User: How does a small helical binder cover a mostly nonpolar patch while also suiting the polar and charged groups around it? The target is a putative quinol monooxygenase from Synechococcaceae.

Target sequence: MKRLDSCISVYPAFQIKPGREQDIRALLRVIIERAENEPGTEIFSMAYLEDKLFLRESYTDIEGFKAHLQSVGDIIGDFFSMLVLEDLYVIAPASAIDEMNALMKSMNMQAGLYALEGGFAR

Starting minibinder: SRRPLTDAEIESYAEPHRELIRFIAPGGELSDSDRELVAIVITVAAYHADLTPEEVAEIERLL

Structure prediction before any mutation:
Amino acid sequence: MKRLDSCISVYPAFQIKPGREQDIRALLRVIIERAENEPGTEIFSMAYLEDKLFLRESYTDIEGFKAHLQSVGDIIGDFFSMLVLEDLYVIAPASAIDEMNALMKSMNMQAGLYALEGGFAR
Amino acid sequence: SRRPLTDAEIESYAEPHRELIRFIAPGGELSDSDRELVAIVITVAAYHADLTPEEVAEIERLL
Repeated sequence: MKRLDSCISVYPAFQIKPGREQDIRALLRVIIERAENEPGTEIFSMAYLEDKLFLRESYTDIEGFKAHLQSVGDIIGDFFSMLVLEDLYVIAPASAIDEMNALMKSMNMQAGLYALEGGFAR
Repeated sequence: SRRPLTDAEIESYAEPHRELIRFIAPGGELSDSDRELVAIVITVAAYHADLTPEEVAEIERLL
């Protein structure tokens, strides 16, 4: 049975700093292992193009996203120290847009925020 | 458990962090978990503000 899509989805695109490619890969292996054990994390995928990194992240709701930040909170500084954020897109239910905006602003991250209009997940 | 914001905490937060706190603590109380979240958010913000790792570490110590 498919369900209506209600996920918080986050799509950051990064430039990896020179010489940090293997460090990022090692750190993402830790992050994805933690994410796999987070009950509110639906998708966590990493994709590379040369020295660029693109993440596809989906969370059941905003509490799932917050829990992910806490789950990796001890290493998130190291993670951002090796990257330059180039683009960020967020899809969220209309009811969560304002709080997601507050979170992104609080992290000093400029995001394109899009309110979910429809969709499904299997 | 949720606790009232201290005067020091209130003084330490500026926009945009105050906006976030309005969402998570509308009654003026934060859990320890929420305080941890705010600290993480501020740490990430520091990396986007072109701070040195030493400056980031000092911000983290103060939270």

Expert: It has to bury carbon without stranding polar groups away from water. The binder's first helix lies along the target's helix from D98 to S106, while its second reaches target L69, I76, F80 and M107 and the loop at N108 and M109. All structures and binding effects discussed here are computed, not measured.

User: What does Y13H do in the binder's first helix?

Expert: It is predicted to improve binding greatly, and this mutant becomes the parent, the design that further mutations build on. Neither tyrosine nor histidine touches the target steadily, so direct contacts don't explain the gain. Elsewhere, binder H17 gains a hydrogen bond to target S106 and binder I40 reaches target L69, while binder P16 loses its hold on S106.

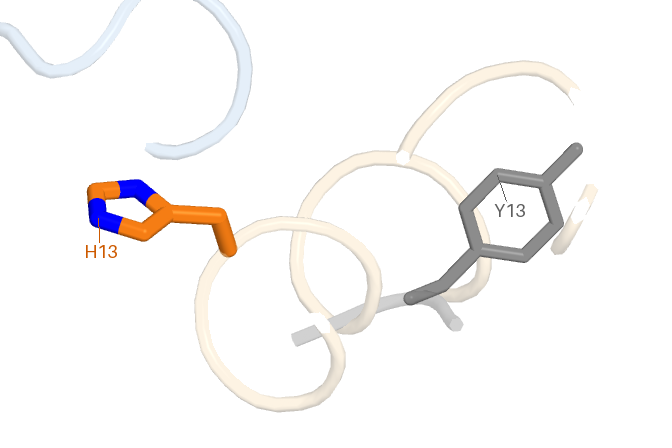
Y13H, with the old binder overlaid on the new pose, the old side chain gray and the new orange; target residues, blue in close-ups, are too distant to appear. Dashes in these pictures mark polar contacts in a single prediction; the text counts only contacts that most of the models share.

User: And A45L/H48Q in the second helix?

Expert: Predicted binding is stronger, and both mutations are kept. Leucine retains alanine's contact with target M107 and extends to N108. Glutamine, like histidine, lies against target F80 and M109, but adds M107 and meets N108 through a backbone hydrogen bond. Fuller coverage around M107 may help, though neither mutation can be credited alone.

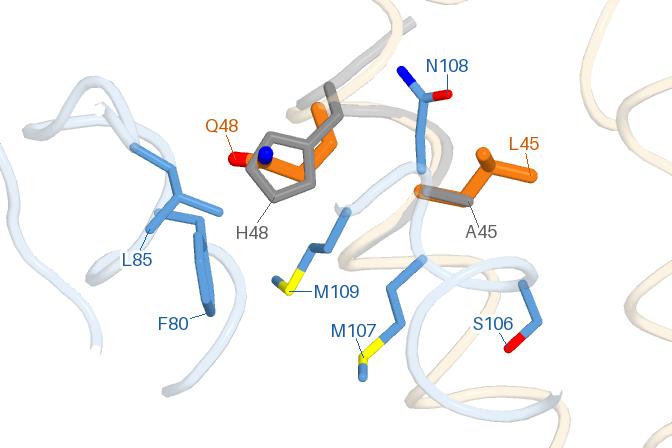
A45L/H48Q beside target F80, M107, N108 and M109.

User: What about F23H in the first helix?

Expert: Predicted binding is about the same, so the parent stays. Phenylalanine rests against target D98, E99 and A102. The smaller, more polar histidine ring keeps the acidic neighbors and gives up A102 at no evident cost.

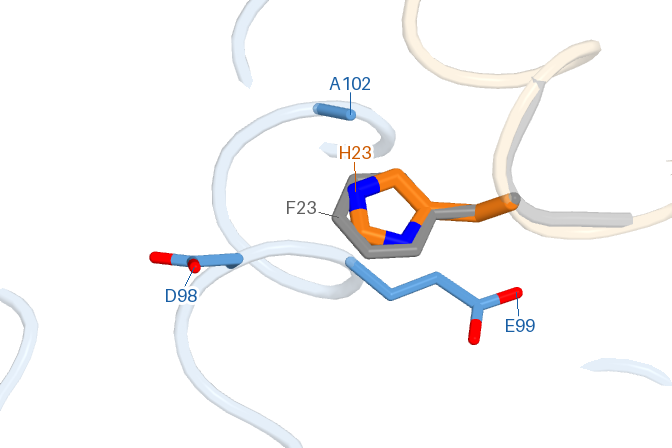
F23H near target D98, E99 and A102.

User: How does F23D compare?

Expert: It is predicted to impair binding severely. Aspartate loses target D98 and E99 and only grazes A102. A likely reading is that a ring can lie along this acidic stretch, whereas a short carboxylate covers little and is repelled.

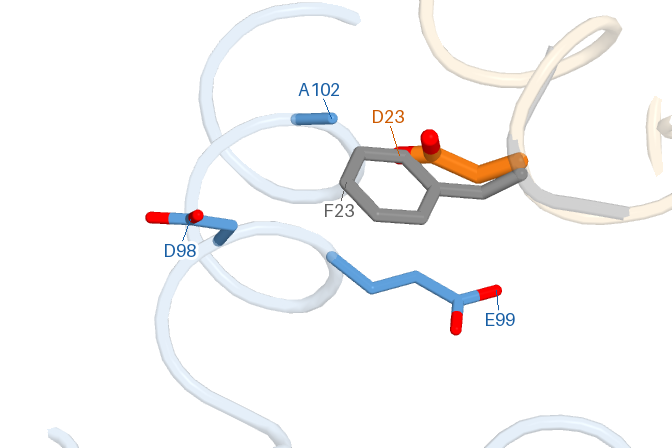
F23D with target D98, E99 and A102.

User: What happens with P16N, earlier in that helix?

Expert: This mutation is predicted to improve binding and joins the parent. Proline touches target K105 and S106; asparagine keeps K105 and makes a backbone hydrogen bond to S106. Binder E19 also trades its contact with target A102 for a salt bridge to K105. Removing proline's constraint may let the helix settle more comfortably.

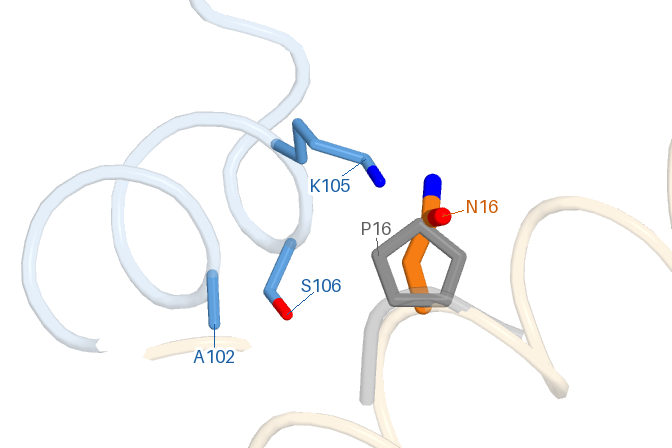
P16N alongside target A102, K105 and S106.

User: And N16Q/L45F, a change in each helix?

Expert: Predicted binding is weaker, so neither is kept. Glutamine preserves the backbone hydrogen bond to target S106 and bonds to the backbone of K105. Phenylalanine adds target S106 to leucine's M107 and N108, but binder Y47 loses target F80. The bulkier ring might displace the second helix, although the two effects can't be separated.

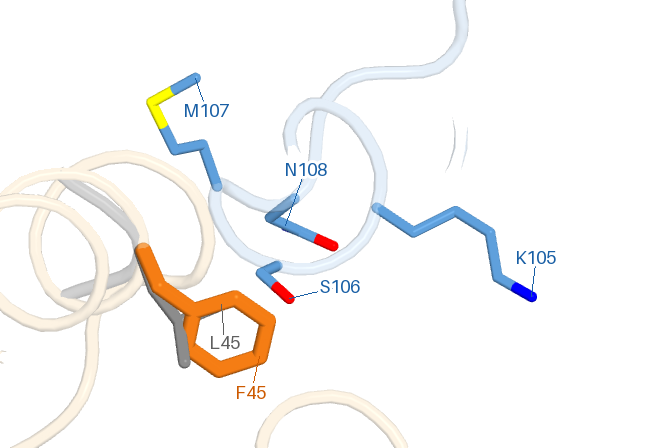
L45F among target K105, S106, M107 and N108.

User: What does L20G do?

Expert: It is predicted to impair binding. Leucine reaches from the first helix to target A102 and L103, whereas glycine only skims A102, and binder N16 loses its backbone hydrogen bond to target S106. Glycine probably both removes useful nonpolar surface and loosens the helix.

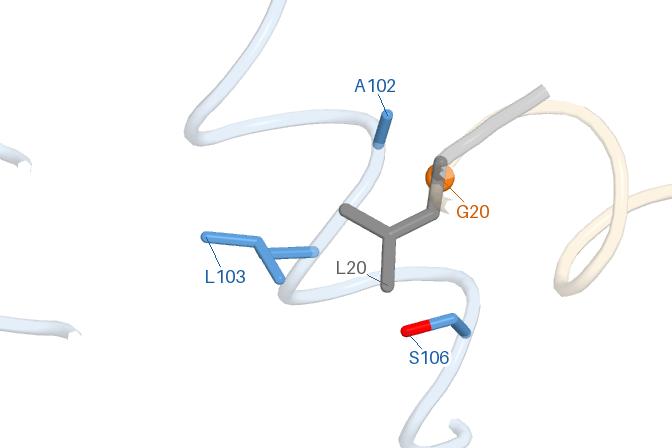
L20G facing target A102, L103 and S106.

User: How about E36Q/V44L in the second helix?

Expert: This mutant has weaker predicted binding. Position 36 loses a faint contact with target Q70. Leucine at 44 meets target I76, F80 and M107 as valine does, but binder I40 parts from I76 and binder Q48 from F80. Extra bulk may lift those neighbors away, though V44L isn't tested alone.

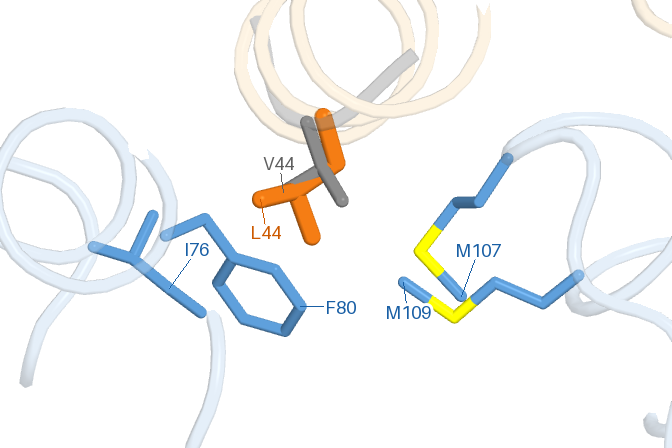
V44L amid target I76, F80, M107 and M109.

User: What comes of E19S/A49V?

Expert: Predicted binding is essentially unchanged, and the parent stands. Serine gives up the salt bridge to target K105, suggesting that it contributes little. Valine, late in the second helix, touches target N108 as alanine does, while binder Q48 loses target F80 and M107.

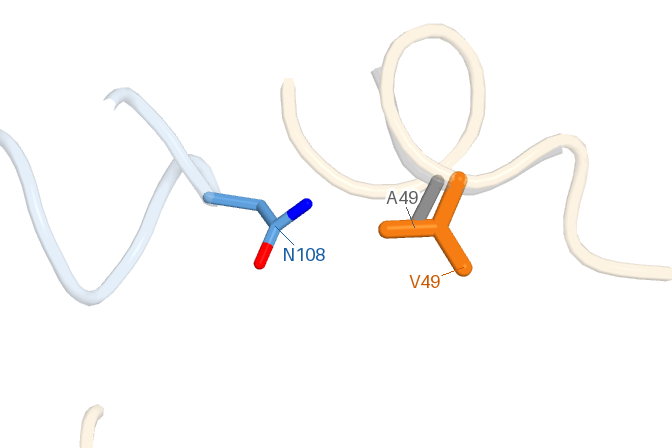
A49V next to target N108.

User: And Y47F, also in the second helix?

Expert: It makes little difference to predicted binding and isn't adopted. Either ring lies against target G77, F80 and S81, so the tyrosine hydroxyl appears dispensable.

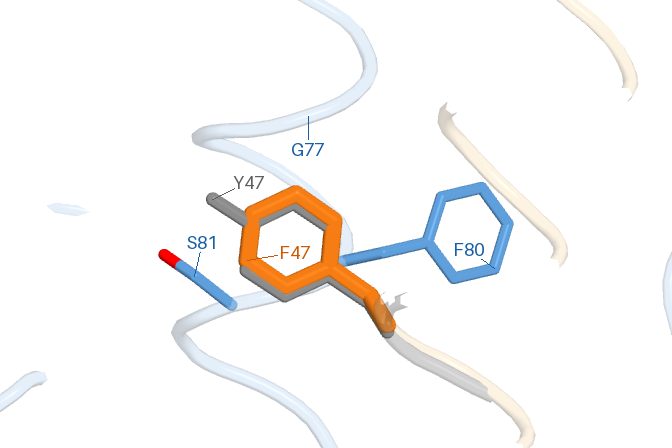
Y47F against target G77, F80 and S81.

User: What about the adjacent pair E19N/L20Q?

Expert: Predicted binding is much weaker. Asparagine loses the salt bridge to target K105. Glutamine leaves target A102 and L103 to touch S106 and hydrogen-bond with the K105 backbone, while binder N16 and H17 lose their hydrogen bonds to S106. Since the E19S mutant tolerates losing the bridge, the likelier cause is a polar amide replacing leucine at a nonpolar spot.

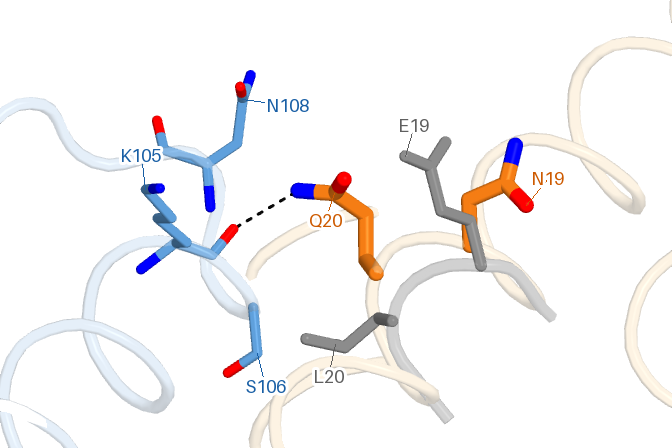
E19N/L20Q near target K105, S106 and N108, with the old binder overlaid on the new pose.

User: How does A49F fare?

Expert: It is predicted to impair binding sharply. Phenylalanine still touches target N108, but neighboring binder Q48 comes away from target F80, M107 and M109. Alanine and valine both leave the M109 contact intact, so the large ring may prop this end of the helix off the target.

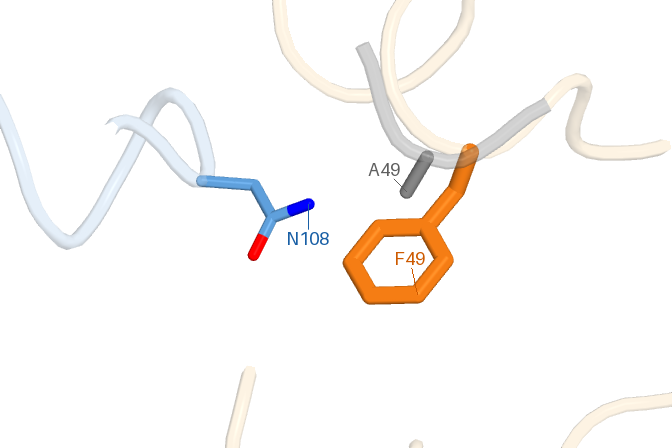
A49F beside target N108.

User: What does L20V do?

Expert: Predicted binding is far weaker. The mutant can't be placed reliably on the target, so there are no new contacts to interpret. Valine may fall short of leucine's reach to target A102 and L103, and its branching near the backbone suits helices less well. That doesn't explain why it fares worse than glycine.

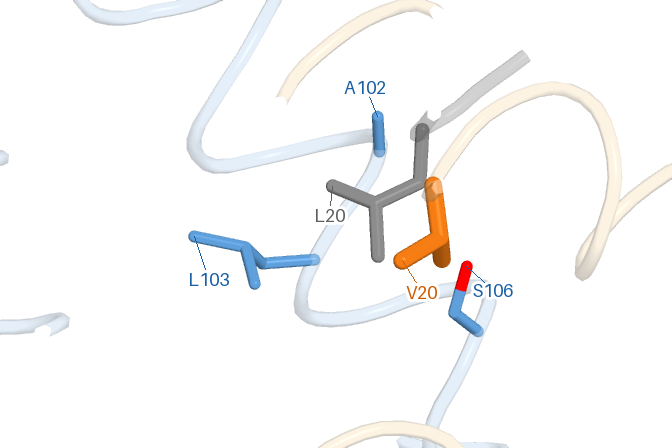
L20V overlaid on the parent's pose, with target A102, L103 and S106.

User: And E19Q by itself?

Expert: Predicted binding holds about level, and the parent is retained. Neutral glutamine loses the salt bridge to target K105 and finds no lasting contact in its place. Perhaps water competes well enough that this charge pair offers little net benefit.

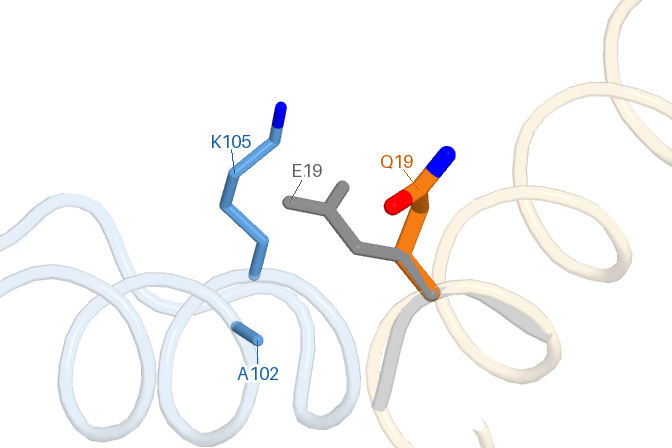
E19Q near target A102 and K105.

User: What happens with I24V/A49V?

Expert: There is no appreciable change in predicted binding, and neither is carried forward. At 24, in the first helix, both side chains merely brush target K66 and E99. Valine at 49 keeps target N108, and binder Q48 again loses target F80 and M107 without apparent penalty.

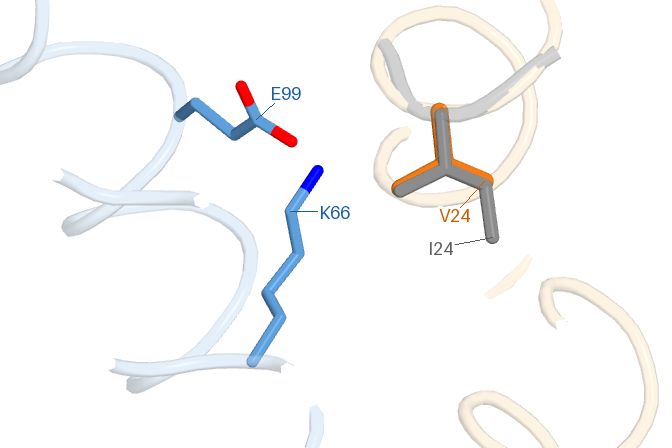
I24V with target K66 and E99.

User: How about F23Y/Q48E?

Expert: Predicted binding is similar to that of the parent, which stays. Tyrosine preserves the contacts with target D98, E99 and A102, consistent with a ring suiting that spot. Glutamate keeps target F80 and M109 but loses M107.

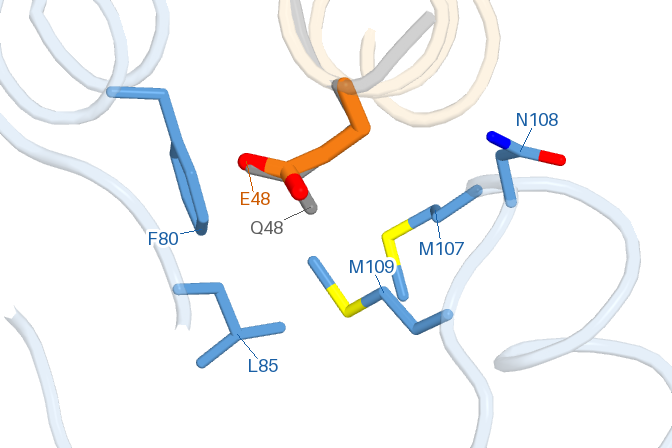
Q48E among target F80, L85, M107, N108 and M109.

User: And N16L/I24V?

Expert: The pair leaves predicted binding about where it is, and isn't kept. Leucine retains asparagine's contact with target K105 and the backbone hydrogen bond to S106, so an amide side chain seems unnecessary. Position 24 still just grazes target K66 and E99, and binder E19 loses its salt bridge.

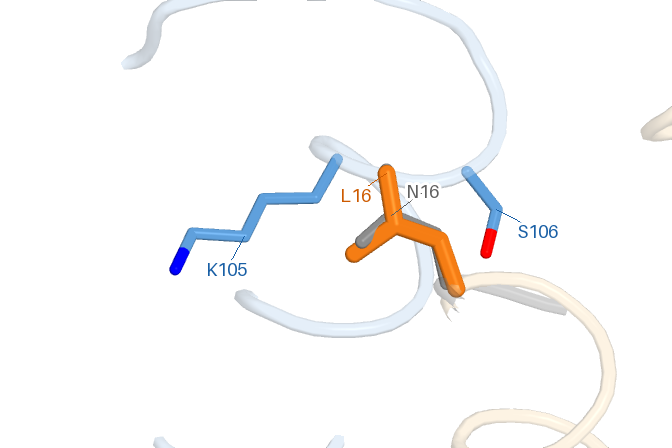
N16L beside target K105 and S106.

User: Which design comes out best overall?

Expert: The one carrying Y13H/P16N/A45L/H48Q. Its predicted binding is much stronger than the starting design's, and its interface is modelled with confidence.

Its sequence: SRRPLTDAEIESHAENHRELIRFIAPGGELSDSDRELVAIVITVLAYQADLTPEEVAEIERLL

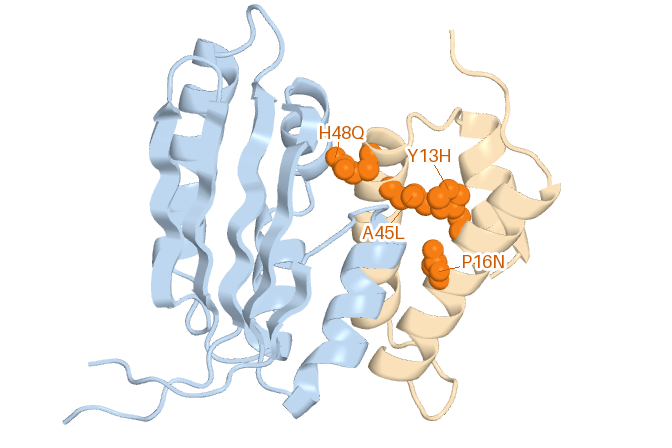
The whole final complex, with the target pale blue, the binder pale orange and the side chains changed by Y13H/P16N/A45L/H48Q as orange spheres.

User: So what does this target want from a binder?

Expert: On the binder's first helix, the predictions favor leucine at 20 against target A102 and L103, and a ring at 23 along target D98 and E99. Asparagine is preferred to proline at 16, where leucine also seems to serve, and both this position and binder H17 hydrogen-bond to target S106. Histidine at 13 is strongly favored over tyrosine for unclear reasons, while the charge at 19 looks optional.

On the second helix, binder L37, I40, V41 and V44 provide the nonpolar face that covers target L69, I76, F80 and M107, joined by tyrosine or phenylalanine at 47. Leucine at 45 and glutamine at 48 are favored as a pair, with a small residue at 49.

The predictions argue against aspartate at 23, a shorter or polar residue at 20, and a large ring at 49. Added bulk at 44 or beyond leucine at 45 also deserves caution, though that evidence comes only from paired mutations.